# Pairing a minibinder with a β-strand of a YD repeat protein

An exposed β-strand poses a double chemical problem. Its backbone needs hydrogen-bond partners at the right spacing, while its side chains, here a mix of aromatic and charged groups, need a complementary surface. The target is a YD repeat-containing protein from Selenomonas ruminantium, possibly a single domain of it, and the binder is an 85-residue miniprotein. All structures and effects described here are model predictions, untested by experiment.

Target sequence: MKEINPDGLITTHTYDEQNQCIHTQDNLGGEVCYNYTKEGWLKEKKTKQSEGKWQVEACEYDYQGRVLRKTVNGQETRYWYKDDSPVPCAMRTPCGDEFRYEYDETILS

Starting binder: QETRPFTITFYVNNKKKKAKKKKKKKKKSKKRKVKLIIDVYYDKKKGIYIVEAPGRKFQVVKDNKQALYNAIFEILEEESLKIVN

In silico complex, binder last:
Amino acid sequence: MKEINPDGLITTHTYDEQNQCIHTQDNLGGEVCYNYTKEGWLKEKKTKQSEGKWQVEACEYDYQGRVLRKTVNGQETRYWYKDDSPVPCAMRTPCGDEFRYEYDETILS
Amino acid sequence: QETRPFTITFYVNNKKKKAKKKKKKKKKSKKRKVKLIIDVYYDKKKGIYIVEAPGRKFQVVKDNKQALYNAIFEILEEESLKIVN
């Protein structure tokens, strides 16, 4: 399926049987590949950097679909959650910096 | 009803000791307490959430709680990364 964006970029999309985009290619040599979990959550995104070189982004999820960790070219960011909160209570970067988050009120309420 | 502003308080624990190869520096993780205020308003007539934070232009989010949560976390993650740079 072809798409012409406002700036003249021509992008071609390919979809799986669940109507999820699994491949994108444009007329400037850009290319992105995607795959998904059974639940339809993005599992891996590969973005072409140059011939034969790809940036690989991968996500791992809990049973509710919240991101537990994200890895970009081997560099891992981890996320922690409290109860059923849809936003993390903590995050750790690949460099080892740690953040804890406190919210004044429950966003789920 | 209007949605009230949120306050997000977070701590930075800098565990990456000796990130540079300067002299050994036996240092403990430093904790910083940073307060971030994210204002969330619901516009009933337009059916959208409006999200505002210091140093950012307002953000218009569709009436979808998941999209709202994603916008809030995006701001939070971005602000967190600024602290360590």
């Amino acid at each position: 399926m072809k798409e012409i964006n406002p700036d003249g970029l021509i992008t071609t999309h390919t979809y799986d049987e669940q109507n999820q985009c699994i491949h994108t290619q444009d007329n400037l040599g850009g290319e992105v590949c995607y795959n998904y979990t059974k639940e339809g959550w993005l599992k891996e995104k590969k973005t072409k950097q140059s011939e034969g070189k790809w940036q690989v982004e991968a996500c791992e999820y809990d049973y509710q679909g919240r991101v537990l960790r994200k890895t970009v070219n081997g560099q891992e960011t981890r996320y922690w959650y409290k109860d059923d909160s849809p936003v993390p209570c903590a995050m750790r970067t690949p460099c080892g910096d740690e953040f804890r988050y406190e919210y004044d009120e429950t966003i789920l309420s | 009803q209007e949605t009230r502003p949120f306050t997000i308080t977070f701590y930075v624990n800098n565990k990456k000791k000796k990130a540079k190869k300067k002299k050994k520096k036996k240092k403990k993780s430093k904790k910083r307490k940073v307060k971030l205020i994210i204002d969330v308003y619901y516009d009933k007539k337009k059916g959208i959430y409006i999200v505002e934070a210091p140093g950012r232009k307002f953000q218009v989010v569709k009436d979808n709680k998941q999209a709202l949560y994603n916008a809030i976390f995006e701001i939070l993650e971005e602000e967190s990364l600024k602290i360590v740079n």

The binder's first strand pairs with the target's backbone between E98 and D104, while its helix covers the target's Y79, P88, F99, Y101 and Y103. Each candidate makes one or two swaps in the reference, meaning the best design so far.

## Candidate 1: F73Y

Modeling suggests that the binder loses affinity upon F73Y. In the reference, this helix phenylalanine rests against the target's Y79 and P88; with tyrosine, the complex cannot be modeled reliably. The added hydroxyl may lack room or a polar partner. F73 stays.

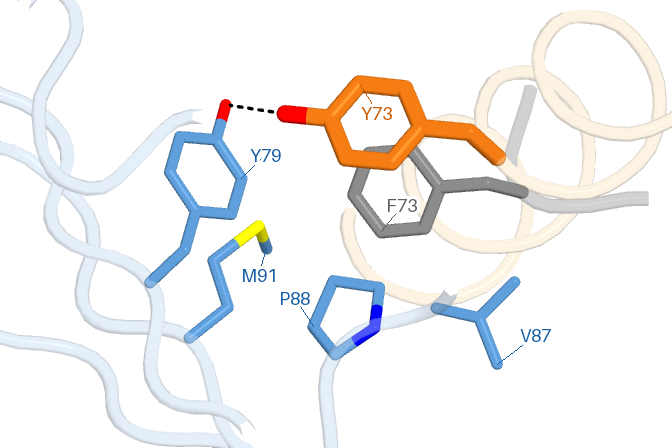
F73Y near the target's Y79, V87, P88 and M91, with the old side chain gray, the new one orange and target residues blue. Here and below, any dashes link polar atoms that lie close in one sampled model; only those that persist from model to model count as bonds in the text.

## Candidate 2: L76F

Versus the reference, L76F is predicted to bind worse. The helix leucine touches the target's Y101 and Y103, whereas phenylalanine reaches Y79, P88 and Y101. The binder shifts, and its T7 and T9 lose their backbone hydrogen bonds to the target's D104 and E102. The ring is probably too bulky here, so the swap is dropped.

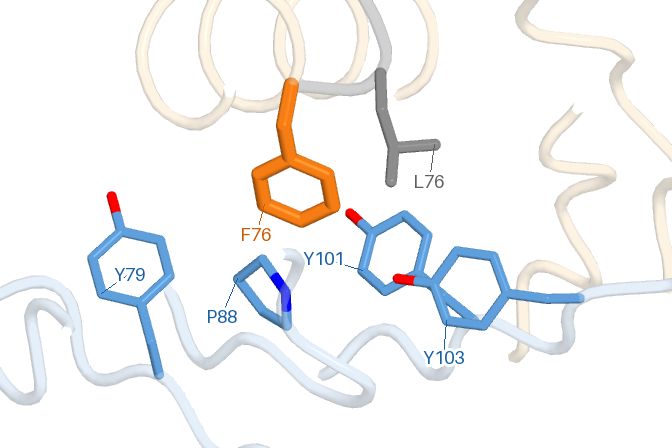
L76F among the target's Y79, P88, Y101 and Y103.

## Candidate 3: L76V

L76V is predicted to improve binding. Valine keeps contact with the target's Y101 but gives up Y103, and the binder's F6 now meets the target's T106. Taken with the phenylalanine result, this suggests that a smaller side chain lets the helix settle without straining the strand pairing. This candidate becomes the reference.

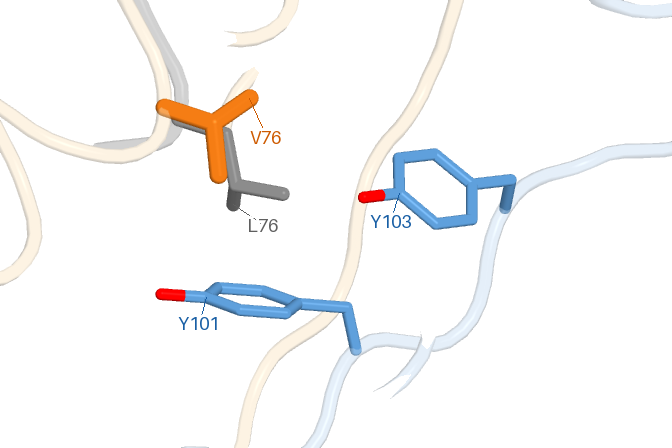
L76V beside the target's Y101 and Y103.

## Candidate 4: I8L

For I8L, the computed effect on binding is neutral. On the binder's first strand, leucine adds the target's Y101 to isoleucine's contact with Y103. However, the binder's K65 and Y69 lose hydrogen bonds to the target's backbone at S109 and I107, which may cancel the gain. The reference stands.

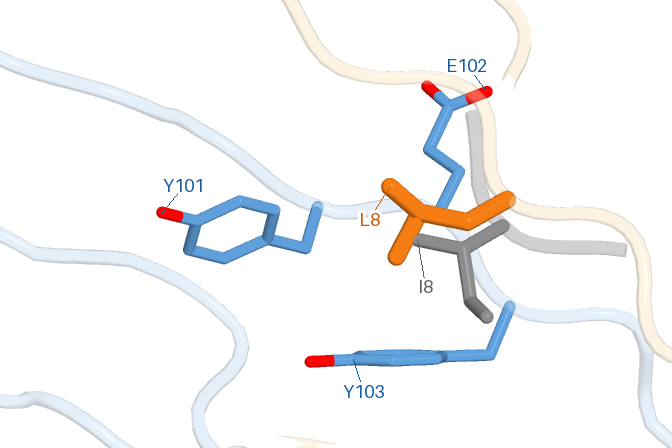
I8L with the target's Y101, E102 and Y103.

## Candidate 5: Y11W and V84Y

The double mutant Y11W/V84Y is predicted to be affinity-reducing. In the strand, tryptophan preserves tyrosine's backbone bond to the target's R100 and its contact with E102. In the helix, tyrosine meets the target's D97 and F99, as valine does. Apart from a lost bond between the binder's K65 and the target's S109, the contacts explain little. Neither swap can be singled out, and neither is kept.

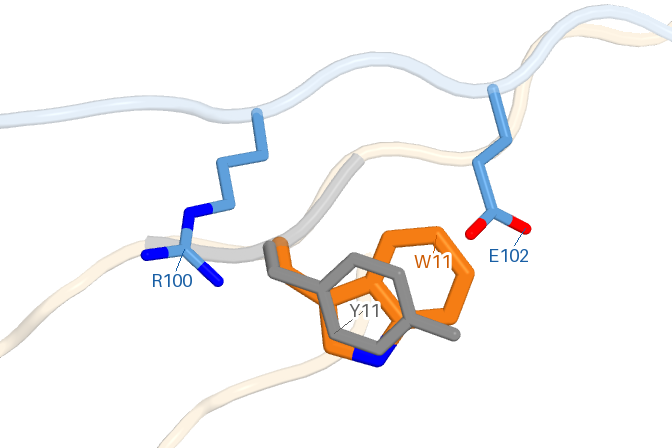
Y11W next to the target's R100 and E102.

## Candidate 6: Y69D and S80K

For the binder carrying Y69D and S80K, predicted association is strongly disfavored relative to the reference. Both positions lie in the helix. Y69 covers the target's P86 and I107 and bonds to the I107 backbone, while S80 touches the target's F99 and hydrogen-bonds to Y101. The mutant yields no dependable complex. Either new charge could be costly against these largely nonpolar surfaces, and both swaps are discarded.

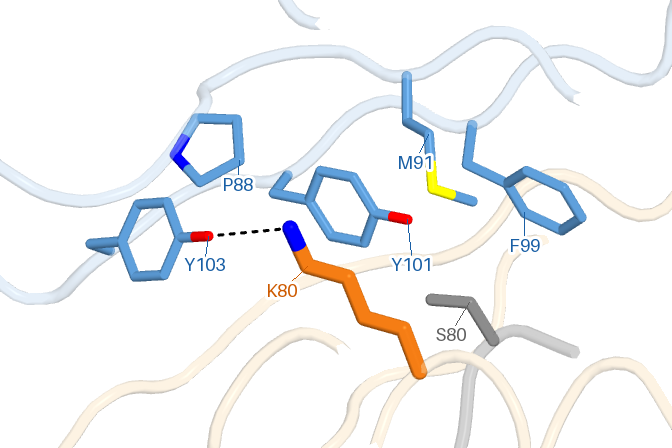
S80K amid the target's P88, M91, F99, Y101 and Y103.

## Candidate 7: N13H

Modeling suggests that the binder retains its affinity upon N13H. The strand asparagine pairs through its backbone with the target's E98, but histidine pairs with R100. The binder's T7 and T9 lose their backbone bonds, while its I8 reaches the target's I107. The strand appears to slide into another register of similar predicted strength. N13 stays.

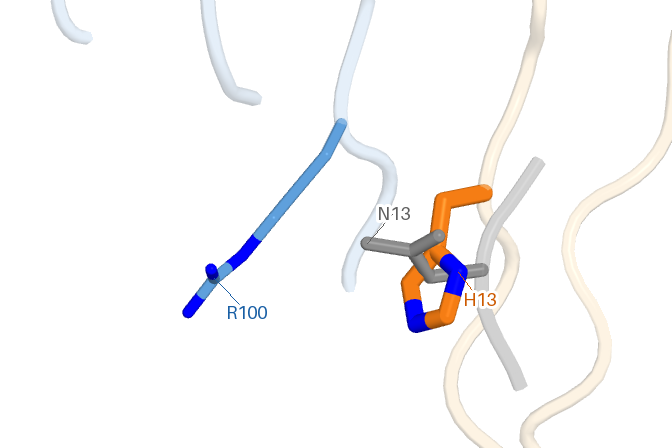
N13H by the target's R100, with the old binder laid onto the new pose.

## Candidate 8: F6M

Versus the reference, F6M is expected to bind about equally well. The strand phenylalanine lies against the target's T106 and I107, while methionine turns to Y103. The binder's Y11 also gains a hydrogen bond to the target's E102. One nonpolar contact seems able to replace another, and the reference is unchanged.

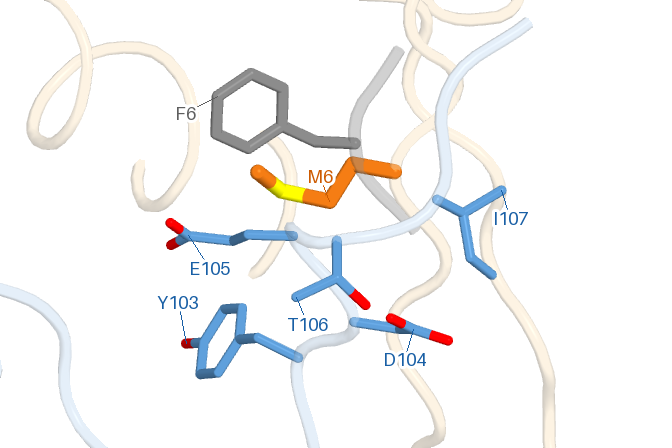
F6M along the target's Y103 to I107.

## Candidate 9: K16R and V84L

Together, K16R and V84L have no clear effect on predicted binding. The loop lysine only grazes the target's C95, whereas arginine forms a salt bridge with D97. The helix leucine keeps valine's partners, the target's D97 and F99. The binder shifts, however, and its T7 and T9 lose their backbone bonds, so gains and losses may balance. The pair is not adopted.

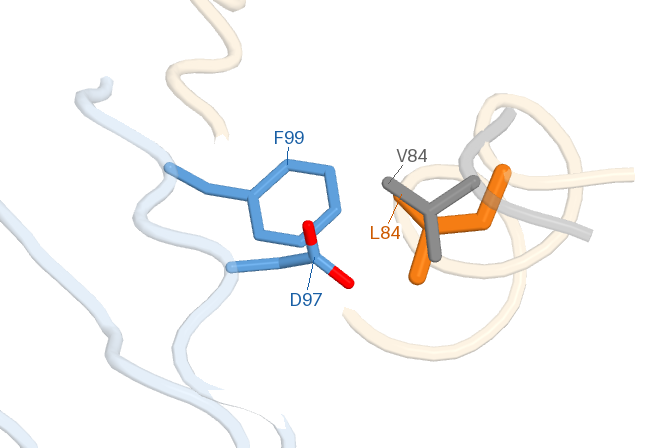
V84L against the target's D97 and F99.

## Candidate 10: V12T

For V12T, the computed call is neutral. This strand position touches the target's F99 with either residue. Threonine has nearly the same branched shape as valine, which probably preserves the fit despite its hydroxyl. V12 remains.

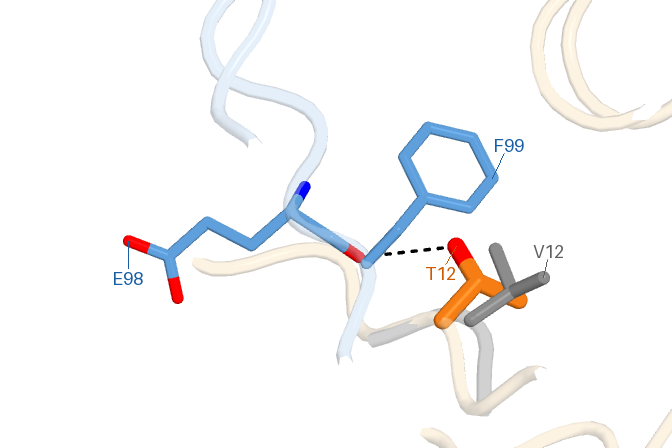
V12T near the target's E98 and F99.

## Candidate 11: V12S and I72N

The double mutant V12S/I72N is predicted to be strongly affinity-reducing. In the reference, V12 in the strand contacts the target's F99, and I72 in the helix contacts the target's I107. After the swaps, no trustworthy binding arrangement emerges. Both replace branched hydrocarbon with a polar group, plausibly weakening the interface or the binder's fold, but their effects cannot be separated. Both are dropped.

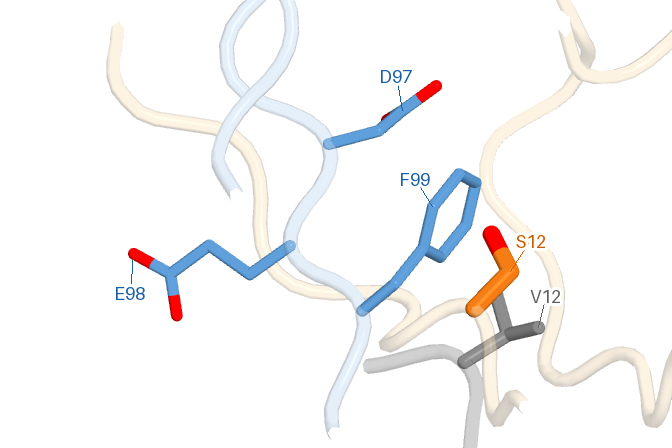
V12S beside the target's D97, E98 and F99.

## Candidate 12: P5K and K16R

For the binder carrying P5K and K16R, predicted association is favored over the reference. Proline, early in the first strand, has no backbone NH and only brushes the target's D104 and T106. Lysine forms a backbone hydrogen bond with T106, and the binder's T3 now pairs with the target's L108, although the binder's F6 loses its contacts with T106 and I107.

In the loop, arginine trades lysine's faint contact with the target's C95 for a salt bridge to D97. Longer strand pairing and the charge pair could each contribute, as neither swap is tried alone. Both enter the reference.

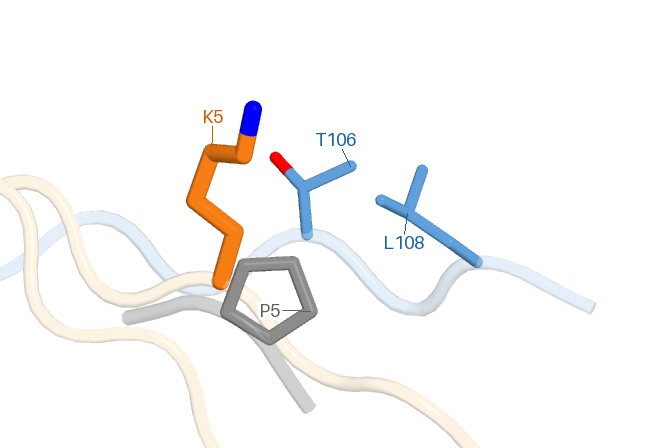
P5K with the target's T106 and L108.

## Candidate 13: V84L

Modeling suggests that the binder loses affinity upon V84L alone. Leucine meets the same target residues as valine, D97 and F99, so the contacts do not explain the loss. A poorer fit for larger residues at this helix position would agree with candidate 5, and with candidate 9 if arginine compensates there. V84 stays.

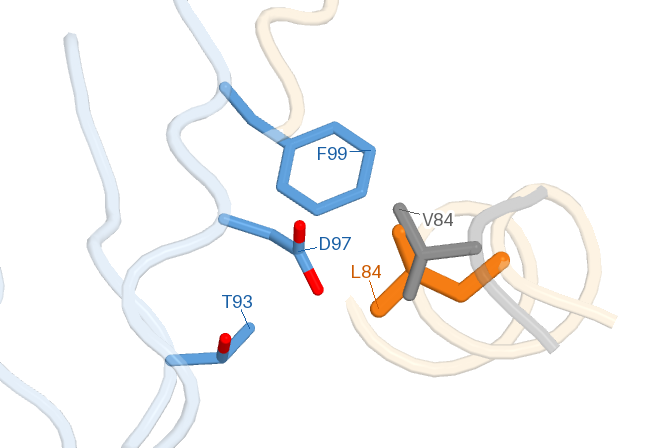
V84L near the target's T93, D97 and F99.

## Candidate 14: F10I and D39Y

Versus the reference, F10I with D39Y is predicted to bind better. On the first strand, isoleucine keeps phenylalanine's contact with the target's Y101. On the second, aspartate has no steady target partner, whereas tyrosine lies against the target's L108. The binder's K5 also reaches L108, and its R4 meets the target's E105. Covering the leucine may help, as may isoleucine's preference for strands, but the credit cannot be divided. Both swaps are carried forward.

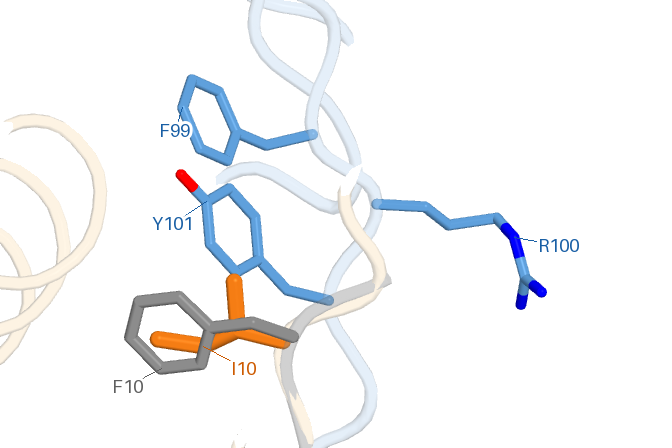
F10I beside the target's F99, R100 and Y101.

## Candidate 15: T3I

T3I has essentially no effect on predicted binding. At the start of the first strand, both residues touch the target's L108 and hydrogen-bond to its backbone. Their similar branching may make them interchangeable. T3 is retained.

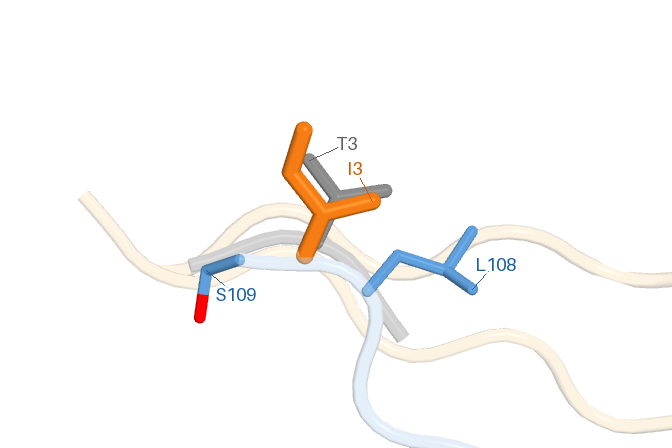
T3I by the target's L108 and S109.

## Candidate 16: T7L

For T7L, the computed effect on binding is neutral. Threonine and leucine make the same backbone hydrogen bond to the target's D104, suggesting that this strand position works mainly through its main chain. The reference stands.

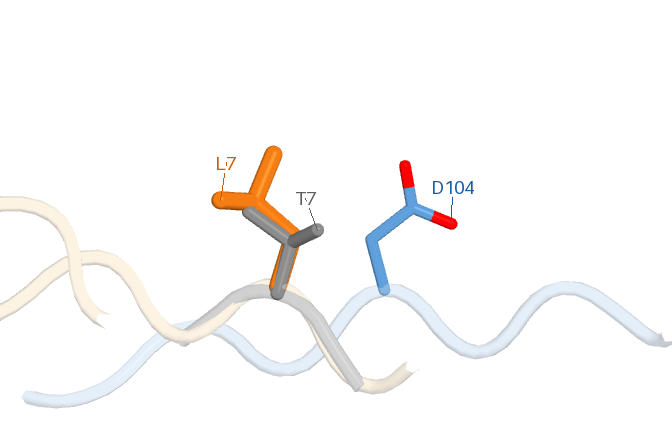
T7L opposite the target's D104.

## The final design

The best design is candidate 14, which carries P5K, F10I, K16R, D39Y and L76V. It is predicted to bind far better than the starting binder, and its interface is modeled with confidence.

Final binder: QETRKFTITIYVNNKRKKAKKKKKKKKKSKKRKVKLIIYVYYDKKKGIYIVEAPGRKFQVVKDNKQALYNAIFEIVEEESLKIVN

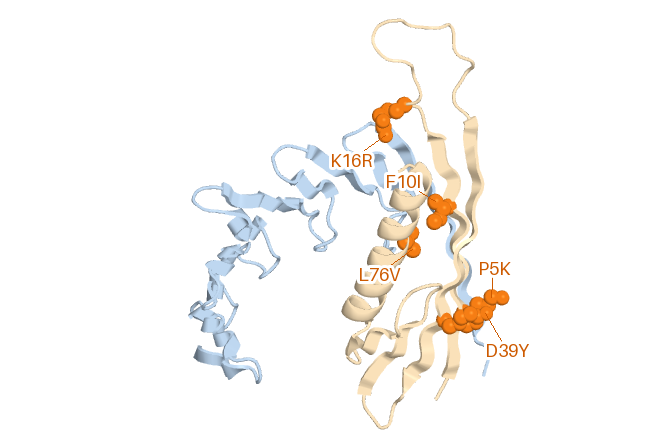
The final complex, with the target pale blue, the binder pale orange and side chains that differ from the start as orange spheres.

## What this target wants

The predictions favor a long paired strand, with binder positions 3, 5, 7, 9, 11 and 13 bonding to the target's backbone from L108 back to E98. Side chains can vary at positions 3 and 7, while proline at position 5 appears to cut the pairing short. Binder positions 8, 10 and 12 suit branched side chains against the target's Y103, Y101 and F99.

On the binder's helix, the models favor phenylalanine at 73, compact valines at 76 and 84, and retention of Y69, I72 and S80. At the edges, the favored design sets arginine at 16 against the target's D97 and tyrosine at 39 against the target's L108, though each arrives with a second swap.

The predictions argue against extra bulk at 76 or 84 and a hydroxyl on the ring at 73. The largest predicted losses come from paired swaps that put charged or polar groups against the target's nonpolar surface.